How does a binder grip a helical surface where small hydrophobic side chains lie scattered among charged ones? It has to cover the valines and isoleucines while leaving the neighbouring arginines and carboxylates either paired or in water. This is the problem posed by our target, a DUF465 domain-containing protein from Bacillota, and the binder facing it is a nanobody. Every structure and binding outcome here is computed, not measured.

Target sequence: MDNQLYNQIKAVHEQYIKEQNRLEDEIDRLRREIVCLDNEDEIEALNKLVRIDDIKRKMVVEFIHSLDKIVEQ

Starting nanobody: QVQLVESGGGLVQAGGSLRLSCAASGFTVSDRINGWYRQAPGKQRELVAAIFTNGDTLYADFVKGRFTISRGNAKNTVYLQMNSLSVEDTAVYYCATQRDYDEEEPGKRYWGQGTQVTVSS

Folding the sequences together gives this model.
Amino acid sequence: MDNQLYNQIKAVHEQYIKEQNRLEDEIDRLRREIVCLDNEDEIEALNKLVRIDDIKRKMVVEFIHSLDKIVEQ
Amino acid sequence: QVQLVESGGGLVQAGGSLRLSCAASGFTVSDRINGWYRQAPGKQRELVAAIFTNGDTLYADFVKGRFTISRGNAKNTVYLQMNSLSVEDTAVYYCATQRDYDEEEPGKRYWGQGTQVTVSS
């Protein structure tokens, strides 16, 4: 039971690490596009997407941190 | 008021080096995305390099390690060190500043007046 529960927690932890990496890559891609654009409205639209992804990333990081605390007790 | 003043351009032999400076006023360079762009006659303006608020840098593919963007926060200045210059680097170089995504402002980019770089073969 302890091993099964531990393995389930580690699997969820790995899924959230993958999501953190996905969000970081998406934010980087959008930031690179933003510096190449000339249109102010397009830049603003992409900045809003980056803000949303960054909020999601911060939430994912906090959840990963909480899982780390549970496992390391 | 945002102001950007480029300096350091000029005539240089192929293989030579130049250091461009962009003195900023009206904002703190570390609080914004700062970039160098260039425009050759008959071509569209293109990104050369950018430095983000967190210090990350981005270079256009054609730079390939020849140029380095940096900032001097004490002097509120953004730099472009340009090495191994070739004739294809001949252009007017502009510095620009824009807010990062963590700002609640429109994504307006402000430009300097540009400095000419001419590379002779």

Numbering is sequential along each chain, not by an antibody scheme. In the starting model, the binder surrounds target V35: framework Y37 hydrogen-bonds to its backbone, while framework L47 and CDR2 F52 lie against it. Binder L58, also in CDR2, rests on target R32. From CDR3, D100 pairs with target R31, Y101 covers target R31, V50, R51 and D54, and K108 meets target E40. Binder R109 hydrogen-bonds to the backbone of target I34, V35 and L37, where a helix ends, and forms a salt bridge with target D38. Each trial edits the best design so far, called the parent sequence, and is compared with it.

Trial 1 makes L58->W in CDR2 and E105->R in CDR3, and predicted binding is reduced. The leucine rests on target R32, whereas the glutamate has no steady partner. The variant cannot be placed reliably, so its contacts are unknown. Tryptophan may be too bulky, or added positive charge may suit this arginine-rich surface poorly.

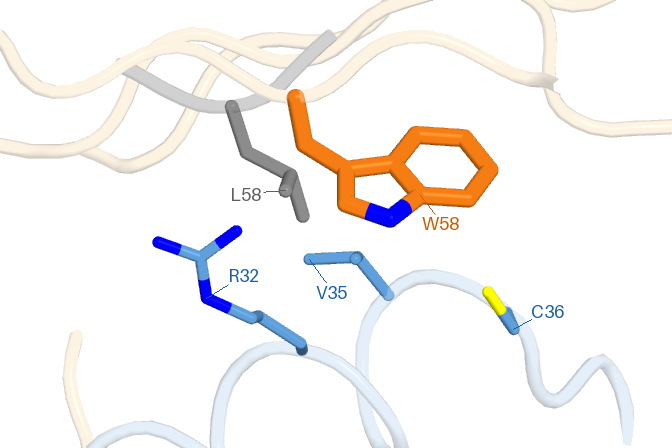
L58->W beside target R32, V35 and C36, with the old side chain gray, the new one orange and target residues blue. Only one of the repeated predictions is pictured each time, with dashes for its possible hydrogen bonds; the text goes by what most predictions agree on, which may be fewer bonds.

With D100->Y and R109->A introduced into CDR3 in trial 2, computed affinity falls. The edits remove the side chains that pair with target R31 and D38, along with the arginine's hydrogen bonds to the helix end. No dependable pose emerges, and neither edit can be blamed alone.

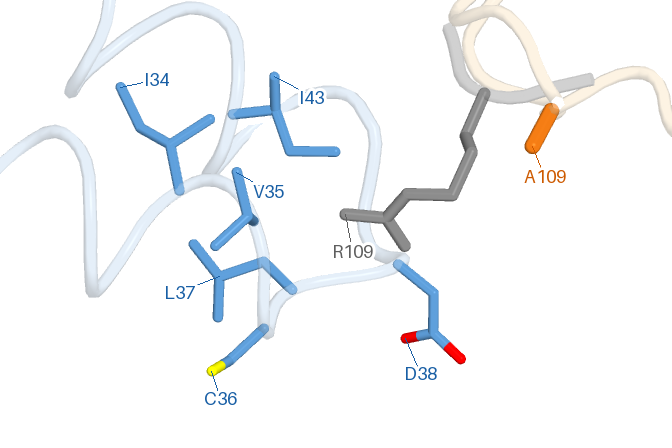
R109->A with target I34 through D38 and I43.

The predicted outcome of trial 3, K108->N with R109->Y, is no real change in binding. The asparagine trades target E40 for I43 and a hydrogen bond to N47, and the tyrosine keeps a backbone bond only to target I34. The whole binder shifts, bringing its N54 and D56 to target R32 as its L58 lets go. Gains and losses seem to cancel, and the parent sequence stays.

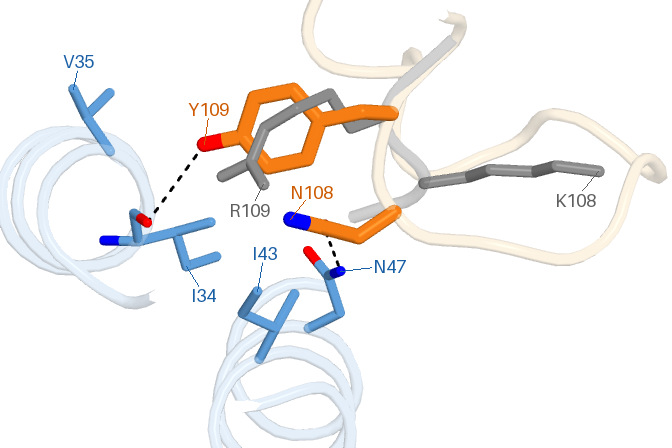
R109->Y and K108->N near target I34, V35, I43 and N47, with the old binder laid onto the new pose.

In trial 4, R109->V alone appears to have no effect on predicted binding. Valine cannot supply the arginine's hydrogen bonds or salt bridge, and only grazes target I43. Elsewhere, binder D56 pairs with target R32 and binder P106 meets target R51, perhaps in compensation. The edit is not kept, but it shows that a well-connected residue can be replaceable.

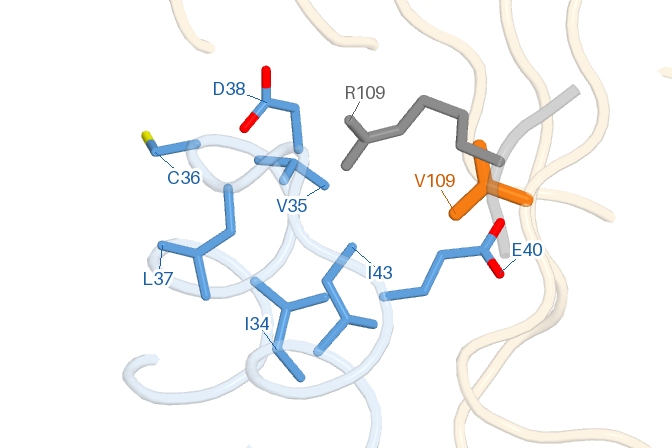
R109->V with target I34 through D38, E40 and I43.

The binder of trial 5, with F52->E, Y101->P and R109->Q, is predicted to underperform the parent sequence. It has no trustworthy pose, so we reason from the old contacts. Glutamate puts a charge where a ring covers target V35, proline removes the ring lying on target V50 and constrains CDR3, and glutamine cannot form a salt bridge with target D38. Any of these could contribute.

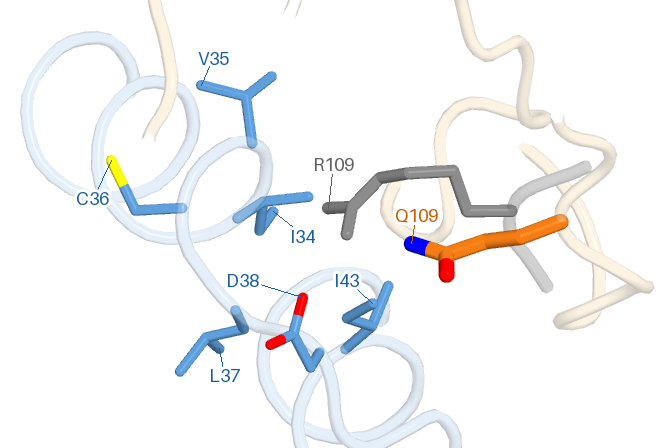
R109->Q near target I34 through D38 and I43, with the variant laid onto the earlier design's pose.

Trial 6 brings A50->F in CDR2 and Y101->M in CDR3, and the modelled outcome is a decline in binding. The alanine just reaches target V35, so a phenyl ring may find too little room. Methionine is hydrophobic but lacks the flat face that tyrosine lays across target V50 and its neighbours. The new complex is too uncertain to confirm either explanation.

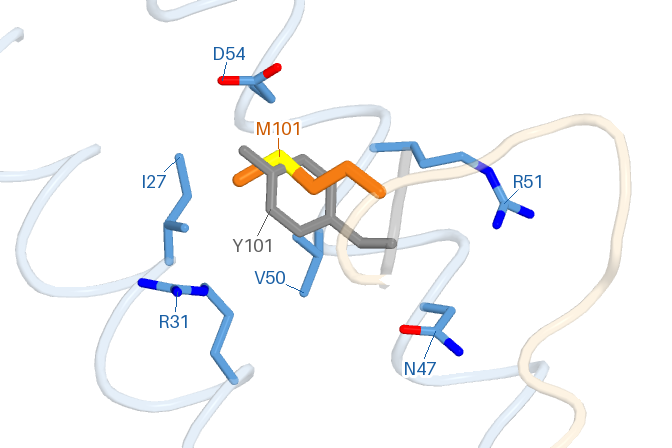
Y101->M among target I27, R31, N47, V50, R51 and D54.

After F52->Y, Q98->F and R109->S in trial 7, binding is expected to be weaker. All three positions face the helix end around target V35, which binder Q98 in CDR3 touches only lightly. Enlarging two side chains while shortening the third may spoil the fit, although the variant's placement is unresolved.

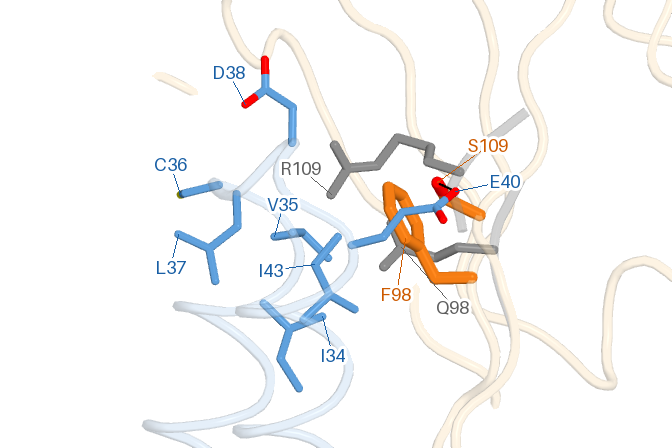
R109->S and Q98->F with target I34 through D38, E40 and I43.

With only F52->V introduced in trial 8, predicted affinity drops. Phenylalanine spans target R31 and V35, and with valine the binder finds no convincing position. Since this edit stands alone, we can infer that hydrophobicity is not enough here. The ring's reach and broad face, suited to lying against both arginine and valine, probably matter.

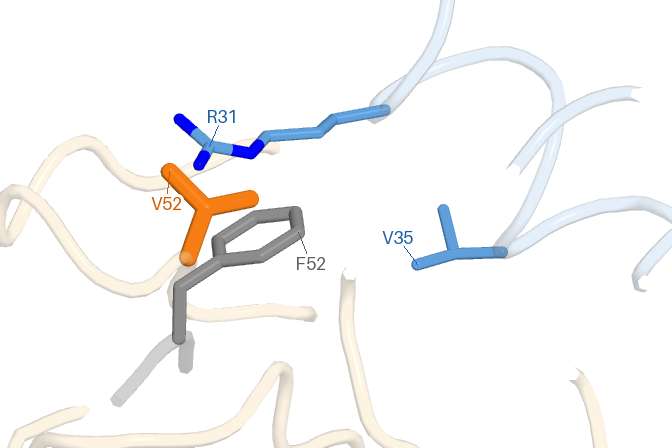
F52->V beside target R31 and V35.

The outcome of trial 9, G107->Y in CDR3, is a gain in predicted binding. Glycine brushes target E40, I43, E44 and N47; tyrosine brushes the last three and R51. Meanwhile binder R109 loses its bonds to target V35 and D38, so the contacts do not readily explain the gain. Tyrosine may cover more surface or make the loop less flexible. Y107 enters the parent sequence.

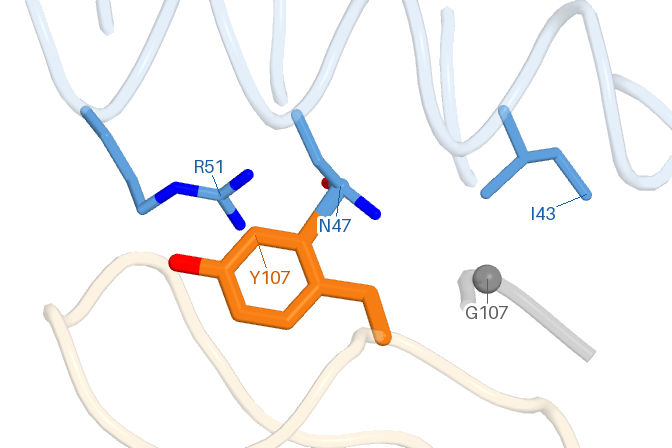
G107->Y near target I43, N47 and R51.

In trial 10, N54->D in CDR2 appears to leave computed binding as it is. Neither the amide nor the carboxylate holds a steady target contact. Binder R45 gains a salt bridge to target D38, while binder T57 loses a backbone hydrogen bond to target R32. An unpaired charge seems to add little, and the edit is set aside.

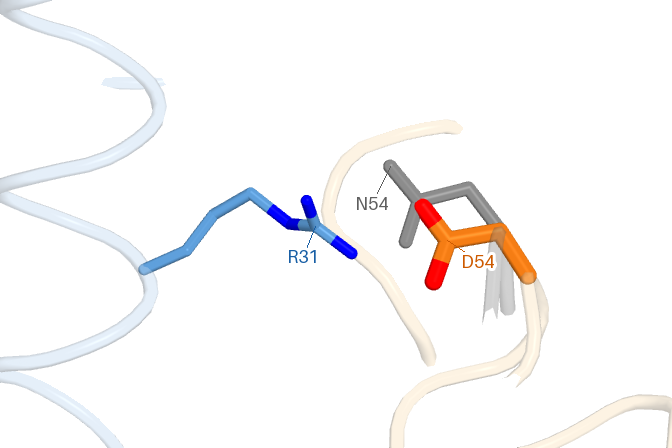
N54->D beside target R31.

The binder with Y101->F, trial 11, matches the parent sequence in predicted binding. Phenylalanine stays on target V50 and D54 but gives up the tyrosine's contacts with target I27 and R31. This suggests that the hydroxyl is dispensable so long as the ring remains. The parent sequence keeps its tyrosine.

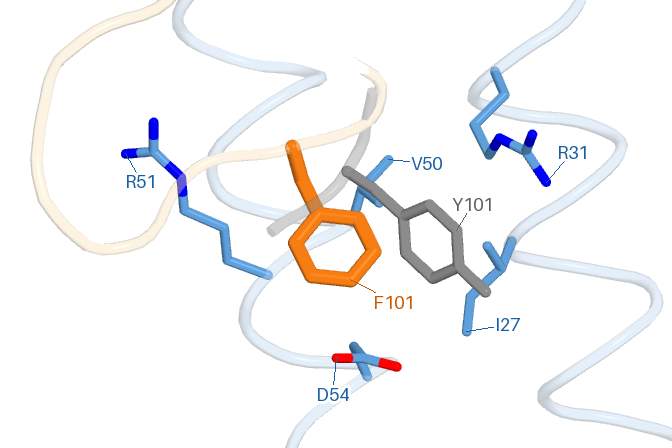
Y101->F among target I27, R31, V50, R51 and D54.

Trial 12 makes E103->L in CDR3, and the prediction is no change in binding. Glutamate only skims target R51, and leucine finds no lasting partner, so its hydrophobic surface apparently goes unused. Binder T57 loses its backbone bond to target R32. The edit is not carried forward.

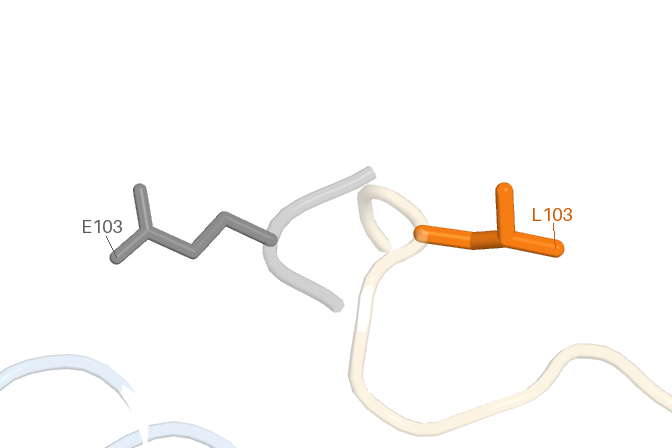
E103->L, with the old binder laid onto the new pose and no target residue close enough to draw.

After E103->S and E104->P in trial 13, predicted binding is improved. Neither new residue steadily touches the target. Binder R45 gains a salt bridge to target D38, but that also happens without benefit in trial 10, so contacts leave the result unexplained. Proline may favor a useful CDR3 shape, or removing two adjacent negative charges may help. Both edits join the parent sequence.

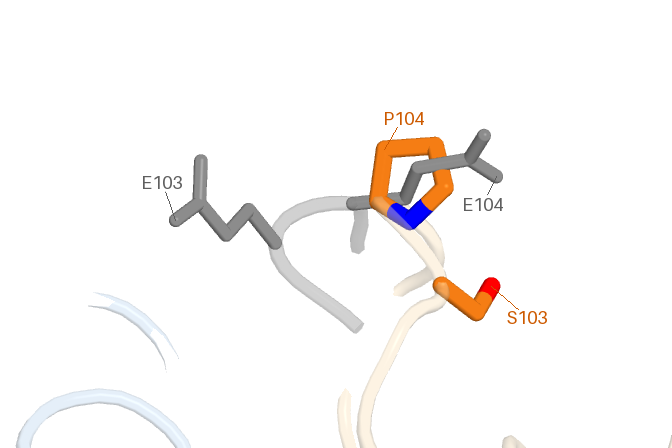
E103->S and E104->P, with the old binder laid onto the new pose and no target residue within drawing range.

With N54->D, R99->P and D102->R introduced in trial 14, modelled affinity rises. Binder D54 and D56 now form salt bridges with target R31, replacing binder D100, and the backbone of binder S103 and E105 hydrogen-bonds to target R51. In CDR3, P99 has no steady contact, and R102 trades a glancing contact with target D54 for a potentially repulsive place near target R57. Because N54->D alone is neutral in trial 10, any benefit from it probably depends on the altered CDR3. All three edits are kept.

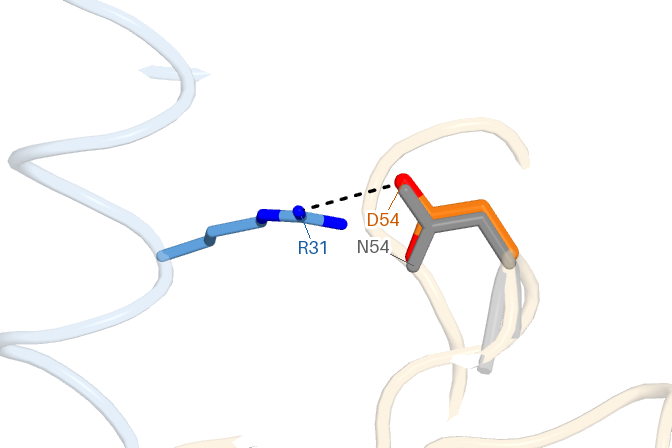
N54->D shown with target R31.

The outcome of trial 15, T57->V in CDR2 with R109->K, is a loss of predicted binding. Lysine bonds to the backbone of target V35 and L37 and even pairs with target D38. However, the backbone bonds from binder position 57 to target R32 and from binder E105 to target R51 disappear. These losses may outweigh the salt bridge.

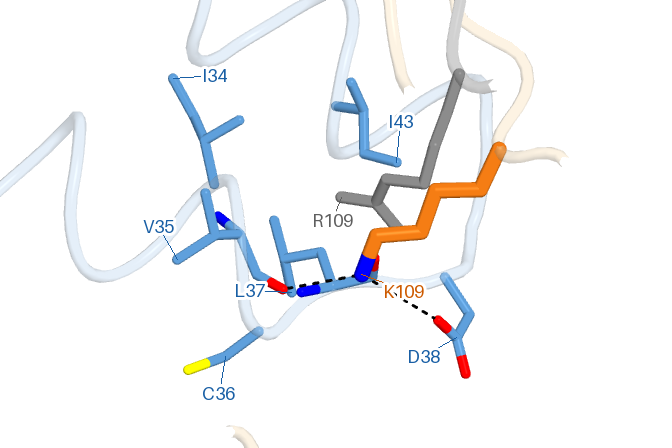
R109->K with target I34 through D38 and I43.

In trial 16, Q98->K, S103->D and R109->M appear to impair computed binding severely. Lysine takes over hydrogen bonding at the helix end, methionine moves to target D38 and E40, and binder P99 and Y101 gain backbone bonds to target N47. Yet binder position 103 releases target R51, and binder R45, D56 and T57 lose their respective links to target D38, R31 and R32. The rearranged CDR3 seems to gain contacts at the expense of the wider interface.

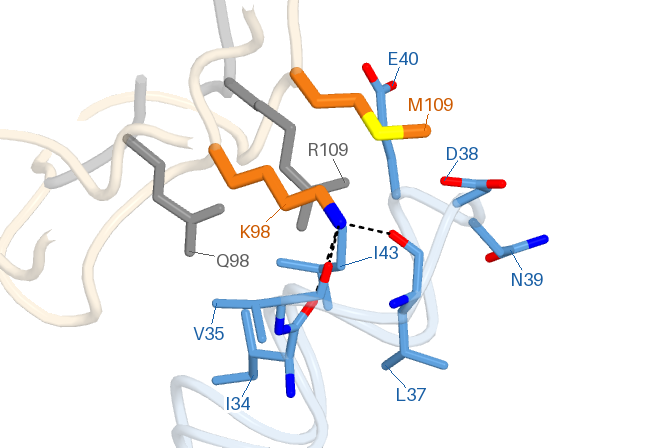
R109->M and Q98->K with target I34, V35, L37 through E40 and I43.

The binder of trial 17, with L58->I, Y107->F and R109->Y, is predicted to bind far less well than the parent sequence. Isoleucine keeps target R32 and adds V35, and the new tyrosine preserves the backbone bonds to target I34 and L37. Binder Y107 by now lies against target I43 and N47, but phenylalanine retains only I43. Binder R45, T57 and E105 also lose their polar links, so the cost may be spread across the site.

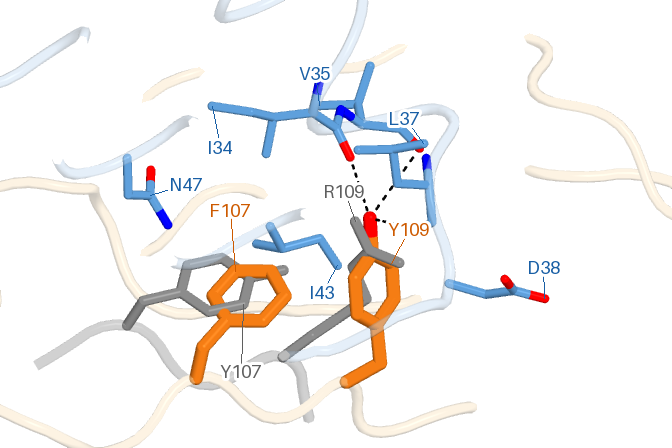
R109->Y and Y107->F near target I34, V35, L37, D38, I43 and N47.

Trial 18 makes A50->E and Y101->T, and the outcome is a steep decline in predicted binding. Alanine now sits snugly on target V35, where a carboxylate would probably be costly to bury. Threonine is likely too short to span target I27, V50 and D54 as tyrosine does. No reliable pose is found, and the two effects cannot be separated.

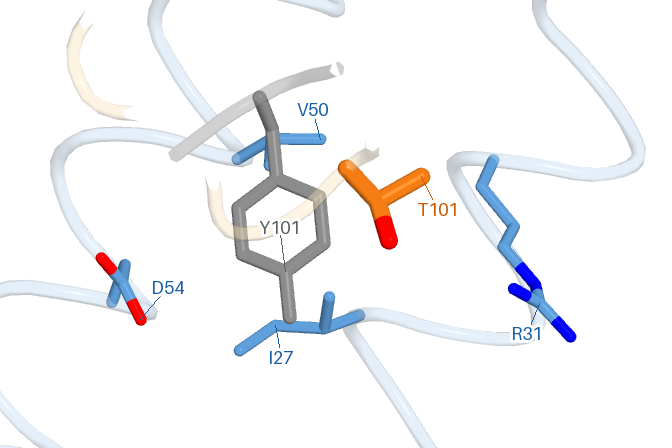
Y101->T among target I27, R31, V50 and D54.

The best design overall is that of trial 14, carrying N54->D, R99->P, D102->R, E103->S, E104->P and G107->Y. It is predicted to bind far better than the start, with moderate confidence in the modelled interface.

Final nanobody: QVQLVESGGGLVQAGGSLRLSCAASGFTVSDRINGWYRQAPGKQRELVAAIFTDGDTLYADFVKGRFTISRGNAKNTVYLQMNSLSVEDTAVYYCATQPDYRSPEPYKRYWGQGTQVTVSS

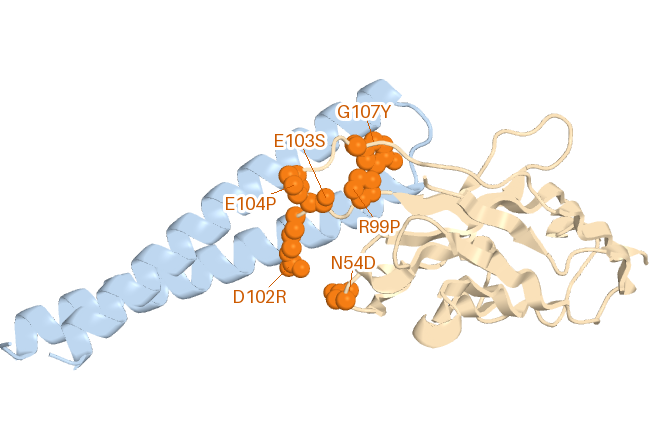
The whole final complex, with the target pale blue, the binder pale orange and side chains that differ from the start as orange spheres.

The predictions favor a binder that encloses target V35 with Y37, L47, a small residue at 50 and a phenyl ring at 52. They also favor two aromatic residues in CDR3: tyrosine or phenylalanine at 101, over target V50, and tyrosine at 107, over target I43 and N47. Around this core, binder carboxylates at 54 and 56 meet target R31, binder R45 meets target D38, and the binder backbone at 57, 103 and 105 bonds to target R32 and R51. Prolines at binder 99 and 104 accompany gains, though neither is tested alone. Binder R109 caps the helix end, but valine does about as well in the starting design.

The clearest thing to avoid is shrinking binder F52 to valine. Combined edits also caution against bulk or charge at binder 50, losing the ring at 101, and buying new local contacts at the price of the polar links to target R31, R32, D38 and R51.